# Side-chain replacements in a minibinder against a nucleotidyltransferase family protein

The target is a nucleotidyltransferase family protein from Gammaproteobacteria.

Target sequence: MRAMILAAGCGERMRPLTDKTPKSMLEVNGKPLIQYHVENLVQSGIADIVINHAEFGDQIEDYLGDGHIYGARIVYSAEEDKLLDTAGGIVKALPLLGDEPFVSVNADIWTDFSFQQLSDLCLDRSDEDRSNRLAHIILVDNPAHNLQGDFSLSGDKVLNEGEPMLTFSGISIFRTEFFEDCSSGIASLAPMIRQAAAQGWVTGSHYQGEWQDIGTPERLQSLRQGFDHM

Starting binder: MPKYEQILVEGGYSPEVARRITEFAEEQYRRLYGHNPNLTKNQISEFLHLLFRFAREELGVNLLFSVAYEFVKELMREQ

Co-folded model of the target and the binder:
Amino acid sequence: MRAMILAAGCGERMRPLTDKTPKSMLEVNGKPLIQYHVENLVQSGIADIVINHAEFGDQIEDYLGDGHIYGARIVYSAEEDKLLDTAGGIVKALPLLGDEPFVSVNADIWTDFSFQQLSDLCLDRSDEDRSNRLAHIILVDNPAHNLQGDFSLSGDKVLNEGEPMLTFSGISIFRTEFFEDCSSGIASLAPMIRQAAAQGWVTGSHYQGEWQDIGTPERLQSLRQGFDHM
Amino acid sequence: MPKYEQILVEGGYSPEVARRITEFAEEQYRRLYGHNPNLTKNQISEFLHLLFRFAREELGVNLLFSVAYEFVKELMREQ
């Protein structure tokens, strides 16, 4: 099983912290955000990792190398400062991800989620009751900046409307068929998930452990302060 | 002081800490790479992590990646 870390975000809301450094390289407890994801994937048995990048991508490559320090095998998908958005970056990286289901994680989150929960899911093509399931997404409680939420759950089925609405965490597992009709270029992931959910092709789980999207300097500082008391 | 040592001081490290990191870095660079100014990405990664480990374990300080990266790039350039 392979995983993709989505690290091509520009980090505009993190300025000036991101004036010379990619958002994914900002540090918590002396460690860059992206390194936590590499280590957590390897700890979950997922050592083959694809990382995309755009602005300041050489810093990511020079920091992580080929991943051998972490017990990983890292390959990079350079987007050359192009705005491909999330799904566009995944589609460009598909040749590196192979034909099997793959884990996807946004680099700009902090979480204690175990990716083994996704590898154990087995988006198996031979499951007669779930043969049309193309994705499984992890939902979390709504943070203060997304109180309306993104999706609801009915059992494990992801729905575009309902009560309660929950927030998409940026953690998923996909079959490559999810992207089969997505052409190269700029493409957003959220609309594709909504379209697939409307067809009944998406399952999900509600994760209630630690999760934060590190989208502003204030949220980064708050997370760092949690470690200062340790 | 060397230009790369100034990068550490400007990055917020005391002159004593900057000197200790610089002396360690110069010694290890010569030992591992000689005078090669063109390290591979894996060599840069390994060298950065060697410096982070030294700073944390011997000096008790957190060496920020952004400062260390600029330091290593300048040290390479002056080979």

Every structure and effect on binding here comes from a computational model's assessment, not from measurement.

## Trial 1: N to S at position 36

Binder N36 sits in a loop and makes no lasting contact with the target. With serine there, predicted binding is essentially unchanged. S36 finds no partner either, which probably explains the indifference. The starting design remains the parent, meaning the best design so far, on which each trial builds.

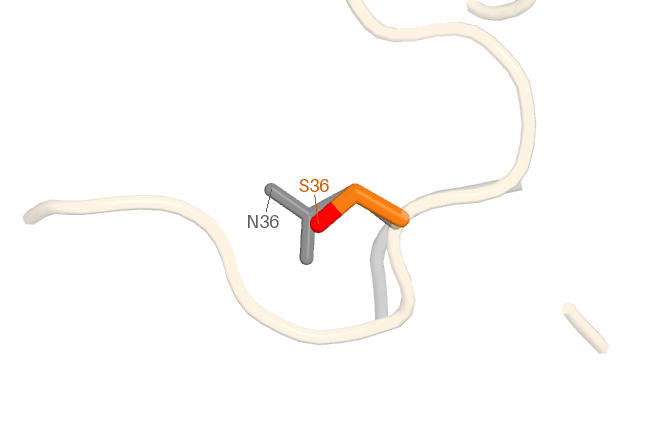
N to S at position 36, with the old side chain gray and the new one orange; target residues, blue in other close-ups, are too distant to be drawn. Only one of the repeated predictions is pictured each time, with dashes for its possible hydrogen bonds; some don't hold up in repeat predictions, and the text doesn't count them.

## Trial 2: F to Y at position 52

F52, on the binder's third helix, rests against target Y63. The tyrosine variant ranks about the same and is not kept. Y52 still meets Y63, as binder L48 now does, so the ring seems to do the same job with or without a hydroxyl.

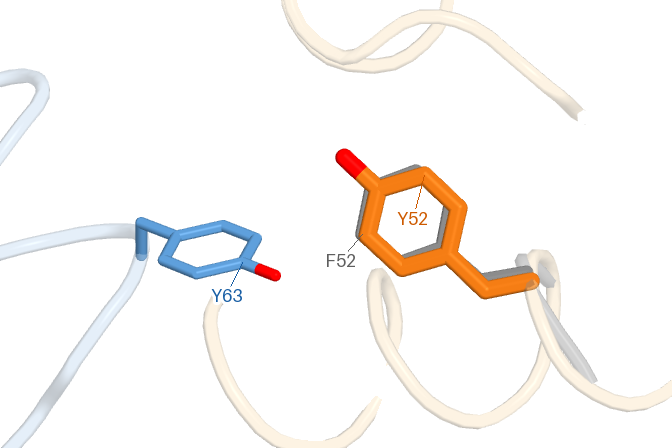
F to Y at position 52, beside target Y63.

## Trial 3: H to F at position 49

Binder H49, also on helix 3, lies against target Y63 and I69 and hydrogen-bonds to Y70. Phenylalanine greatly reduces predicted binding, and the model cannot place the binder reliably. The new ring has no nitrogen for hydrogen bonding, so losing the link to Y70 is a plausible cause. H49 stays.

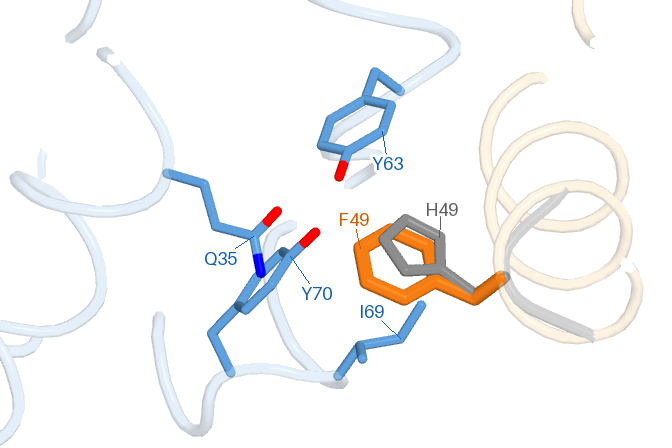
H to F at position 49, overlaid on the parent's pose, with target Q35, Y63, I69 and Y70.

## Trial 4: F to K at position 52

This replacement trades the binder ring that contacts target Y63 for a flexible, positively charged chain. The variant ranks far lower and is dropped. No dependable binding arrangement emerges. Lost aromatic packing may matter in this parent, but there are no trustworthy contacts to check that against.

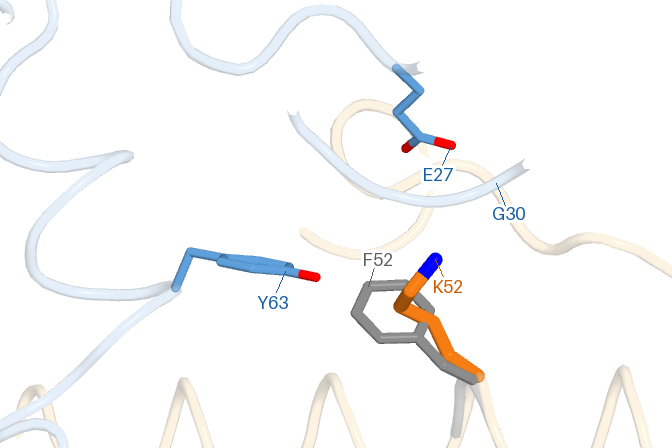
F to K at position 52, overlaid on the parent's pose, with target E27, G30 and Y63.

## Trial 5: K to N at position 41 and H to V at position 49

On binder helix 3, K41 leans on target E61, while H49 engages target Y63, I69 and Y70. Predicted binding is weaker with the pair, and neither is kept. The binder docks differently: N41 hydrogen-bonds to target E61 and contacts both it and Y76, while V49 meets target P95 and L96. Losing the histidine's contacts may allow the shift, though this trial alone cannot separate the replacements.

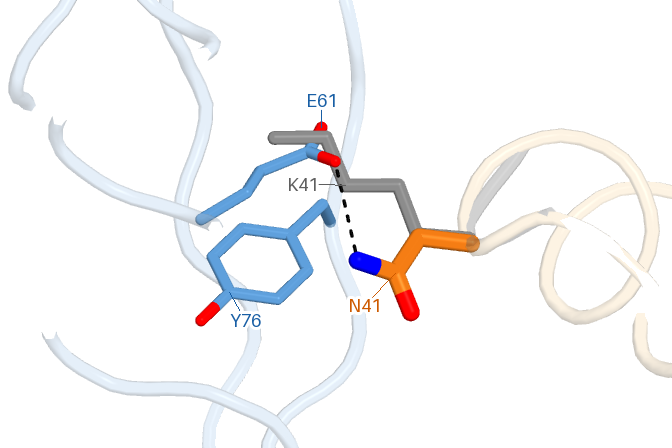
K to N at position 41, with the parent overlaid on the new pose, near target E61 and Y76.

## Trial 6: H to V at position 49

Here binder H49, the partner of target Y63, I69 and Y70, is replaced on its own. The result is expected to be a much weaker binder, so the parent stands. V49 only grazes I69. Both small valine and bulky phenylalanine fare poorly, suggesting that this site needs histidine's shape and hydrogen bonding more than simple hydrophobicity.

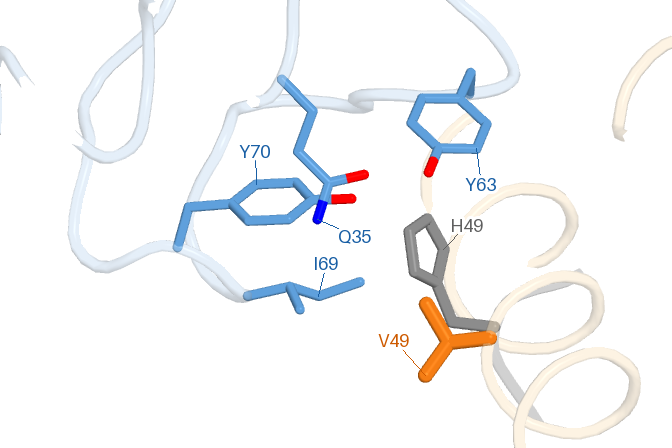
H to V at position 49, with target Q35, Y63, I69 and Y70.

## Trial 7: Y to L at position 69

Y69, on binder helix 4, lies against target Q59 and D62 and hydrogen-bonds to the latter. Leucine ranks far lower and is discarded. It still touches both residues, and binder K73 gains a salt bridge to target D62, but the tyrosine's hydrogen bond is gone. The new charge pair apparently cannot make up for it.

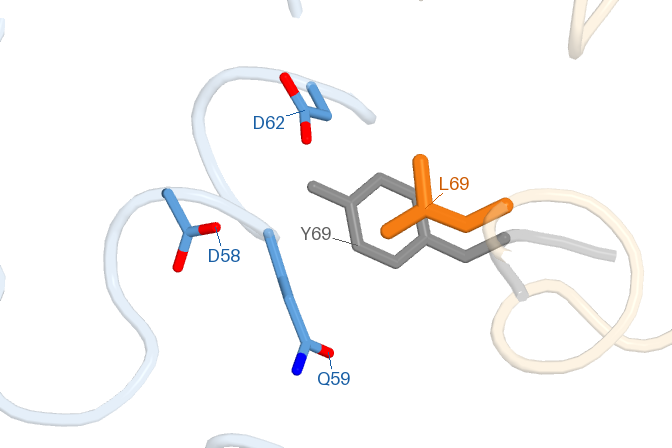
Y to L at position 69, with target D58, Q59 and D62.

## Trial 8: K to W at position 41 and F to Y at position 65

Binder K41 contacts target E61. F65, on helix 4, nestles among target M25, Q59 and Y63, and its backbone hydrogen-bonds to target E27. Predicted binding is sharply reduced, leaving the binder's placement uncertain and the parent as it was. Tryptophan may be too bulky beside E61, or the added hydroxyl may fit poorly at position 65; either or both could be responsible.

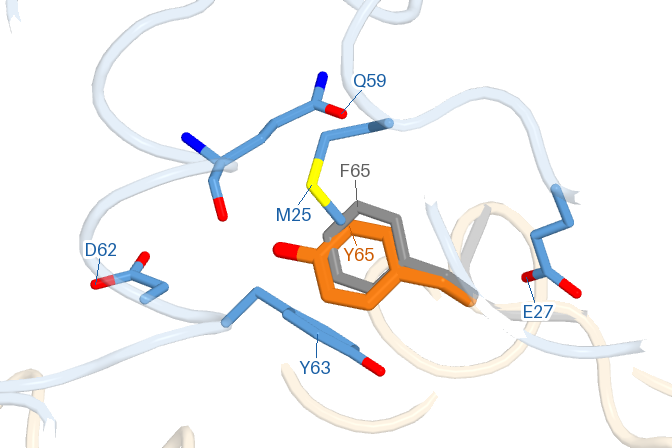
F to Y at position 65, overlaid on the parent's pose, with target M25, E27, Q59, D62 and Y63.

## Trial 9: L to Q at position 64

L64, in a binder loop, just brushes target E27. Glutamine improves predicted binding, and this variant becomes the parent. Q64 touches E27 just as lightly, so the contacts do not explain the gain. A polar amide might simply suit the edge of the interface better than leucine does.

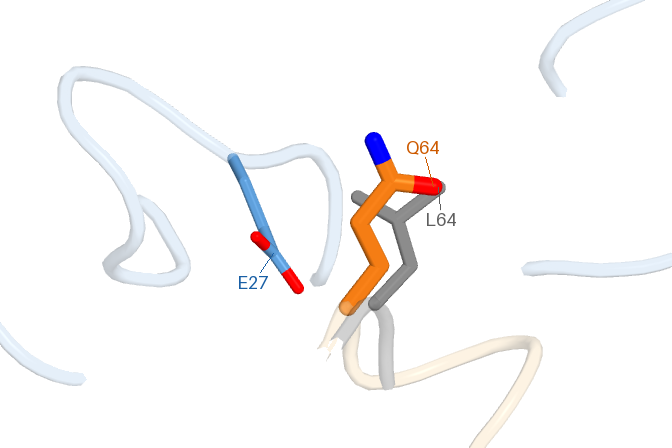
L to Q at position 64, near target E27.

## Trial 10: F to K at position 52

Binder F52 still rests on target Y63, now in a parent carrying Q64. This time the lysine variant ranks higher and is carried forward. K52 keeps the Y63 contact, forms a salt bridge with target E27 and hydrogen-bonds to the backbone of target G30. Elsewhere, binder E46 gains contact with target I69, while binder L48 touches Y63 and H49 hydrogen-bonds to it.

Lysine can lay its carbon chain against a ring while its charged tip reaches polar partners, which probably helps here. Yet the same replacement ranks far lower in trial 4, where only position 64 differs. The benefit therefore appears to depend on Q64, for reasons the contacts do not reveal.

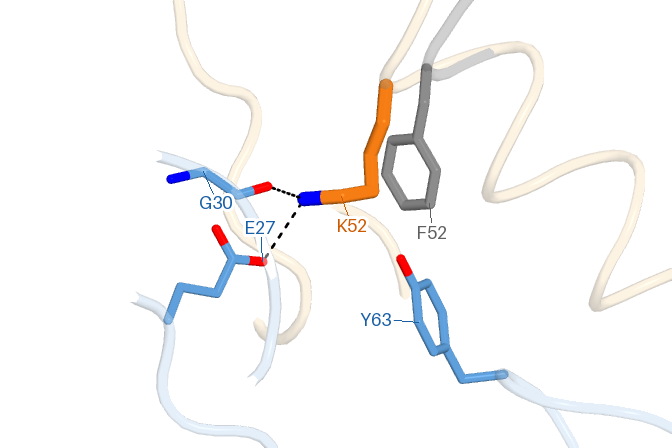
F to K at position 52, with target E27, G30 and Y63.

## Trial 11: S to Y at position 45 and Q to K at position 64

S45, on binder helix 3, shares a backbone-to-backbone hydrogen bond with target D62 and also bonds to the backbone of target Y63. Binder Q64 skims target E27. Predicted binding is far weaker, with no reliable docking, and the pair is dropped. Tyrosine may not fit where the backbones approach so closely, but losing Q64 could also matter.

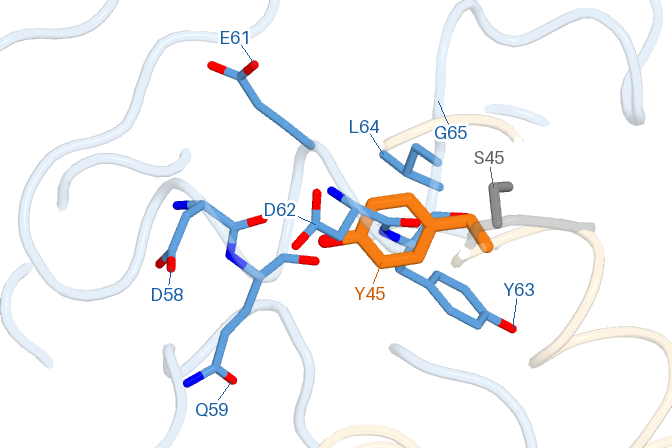
S to Y at position 45, overlaid on the parent's pose, with target residues including D62 and Y63.

## Trial 12: K to D at position 41 and L to F at position 63

In this parent, binder K41 forms a salt bridge with target E61, and binder loop residue L63 hardly reaches target E27. The double replacement ranks far lower and is not kept. The model offers no convincing complex. Aspartate would face E61 with a like charge, making repulsion a reasonable suspect, although the phenylalanine's share is unknown.

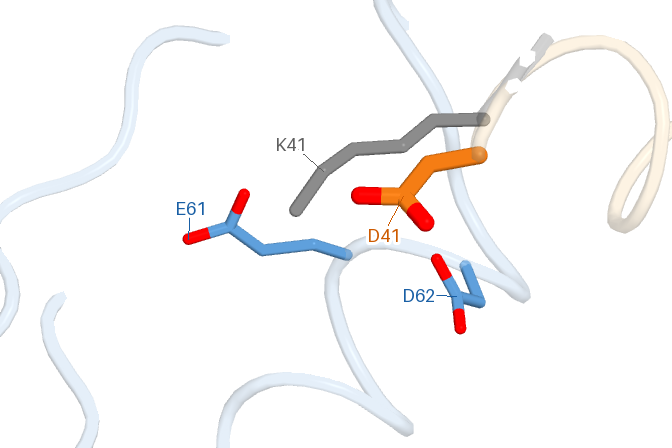
K to D at position 41, overlaid on the parent's pose, with target E61 and D62.

## Trial 13: Y to F at position 69

This removes only the hydroxyl from binder Y69, which contacts target Q59 and hydrogen-bonds to target D62. Predicted binding is greatly reduced, so tyrosine stays. F69 still sits against both residues. Since leucine and phenylalanine each keep these neighbors but lose the bond, the hydroxyl looks like the decisive feature.

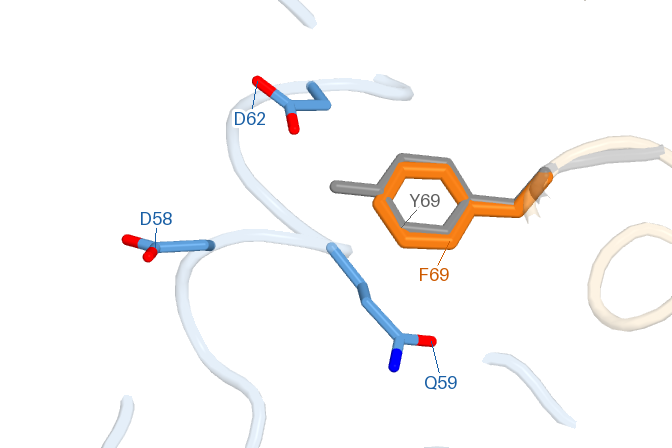
Y to F at position 69, with target D58, Q59 and D62.

## Trial 14: E to S at position 46

E46, on binder helix 3, hydrogen-bonds to target H68 and lies against both H68 and I69. The serine variant is expected to be a far weaker binder and is set aside. Its position on the target is uncertain, but serine is probably too short to reproduce glutamate's contacts.

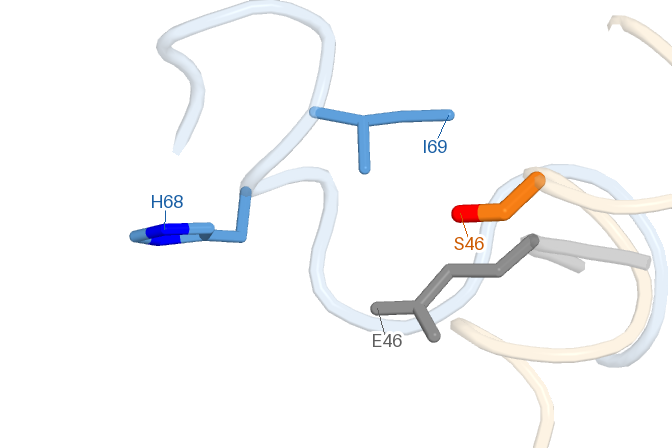
E to S at position 46, with target H68 and I69.

## Trial 15: N to D at position 62 and S to L at position 66

Binder loop residue N62 contacts target G30, and S66 on helix 4 lightly touches target T21. Together the replacements give stronger predicted binding, and both are kept. Binder D62 stays against G30, L66 packs against target K20 and T21, binder H49 adds packing with target Y70, and binder R56 hydrogen-bonds to target N29, including its backbone. Leucine's larger nonpolar surface and preference for helices may help, but neither replacement is tested alone.

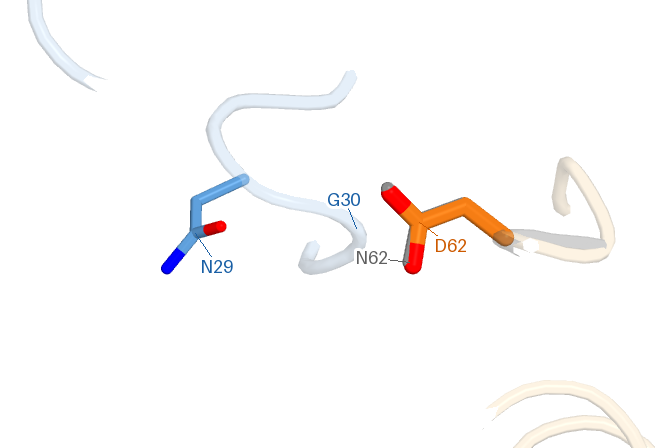
N to D at binder position 62, with target N29 and G30.

## The resulting design and what the target wants

The best design overall comes from trial 15. It differs from the start by K52, D62, Q64 and L66, and its predicted binding is far stronger.

Final binder: MPKYEQILVEGGYSPEVARRITEFAEEQYRRLYGHNPNLTKNQISEFLHLLKRFAREELGVDLQFLVAYEFVKELMREQ

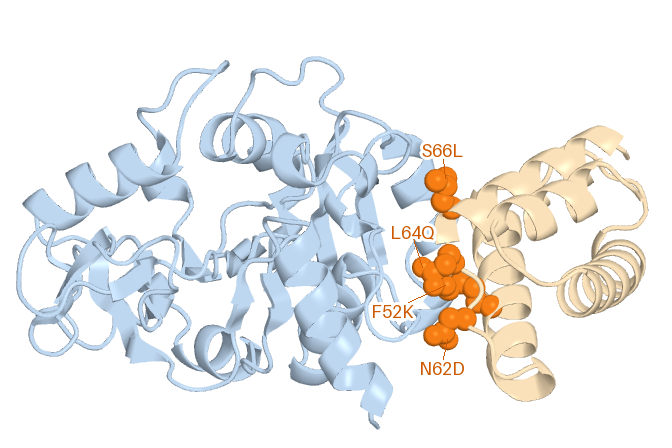
The whole final complex, with the target pale blue, the binder pale orange and side chains that differ from the start as orange spheres.

The predictions favor an interface carried by binder helices 3 and 4, where packing comes paired with hydrogen bonds. The clearest preferences are histidine at 49 for target Y63, I69 and Y70, tyrosine at 69 for target D62, and glutamate at 46 for target H68. Lysine at 52, reaching target E27 and G30, is favored with glutamine at 64 but not with leucine there.

Paired replacements give less certain support for a positive charge at binder position 41, a small residue at 45, phenylalanine at 65, and aspartate at 62 together with leucine at 66. The predictions argue most clearly against purely nonpolar side chains at 49 or 69, even similarly shaped ones, and against shortening residue 46 to serine.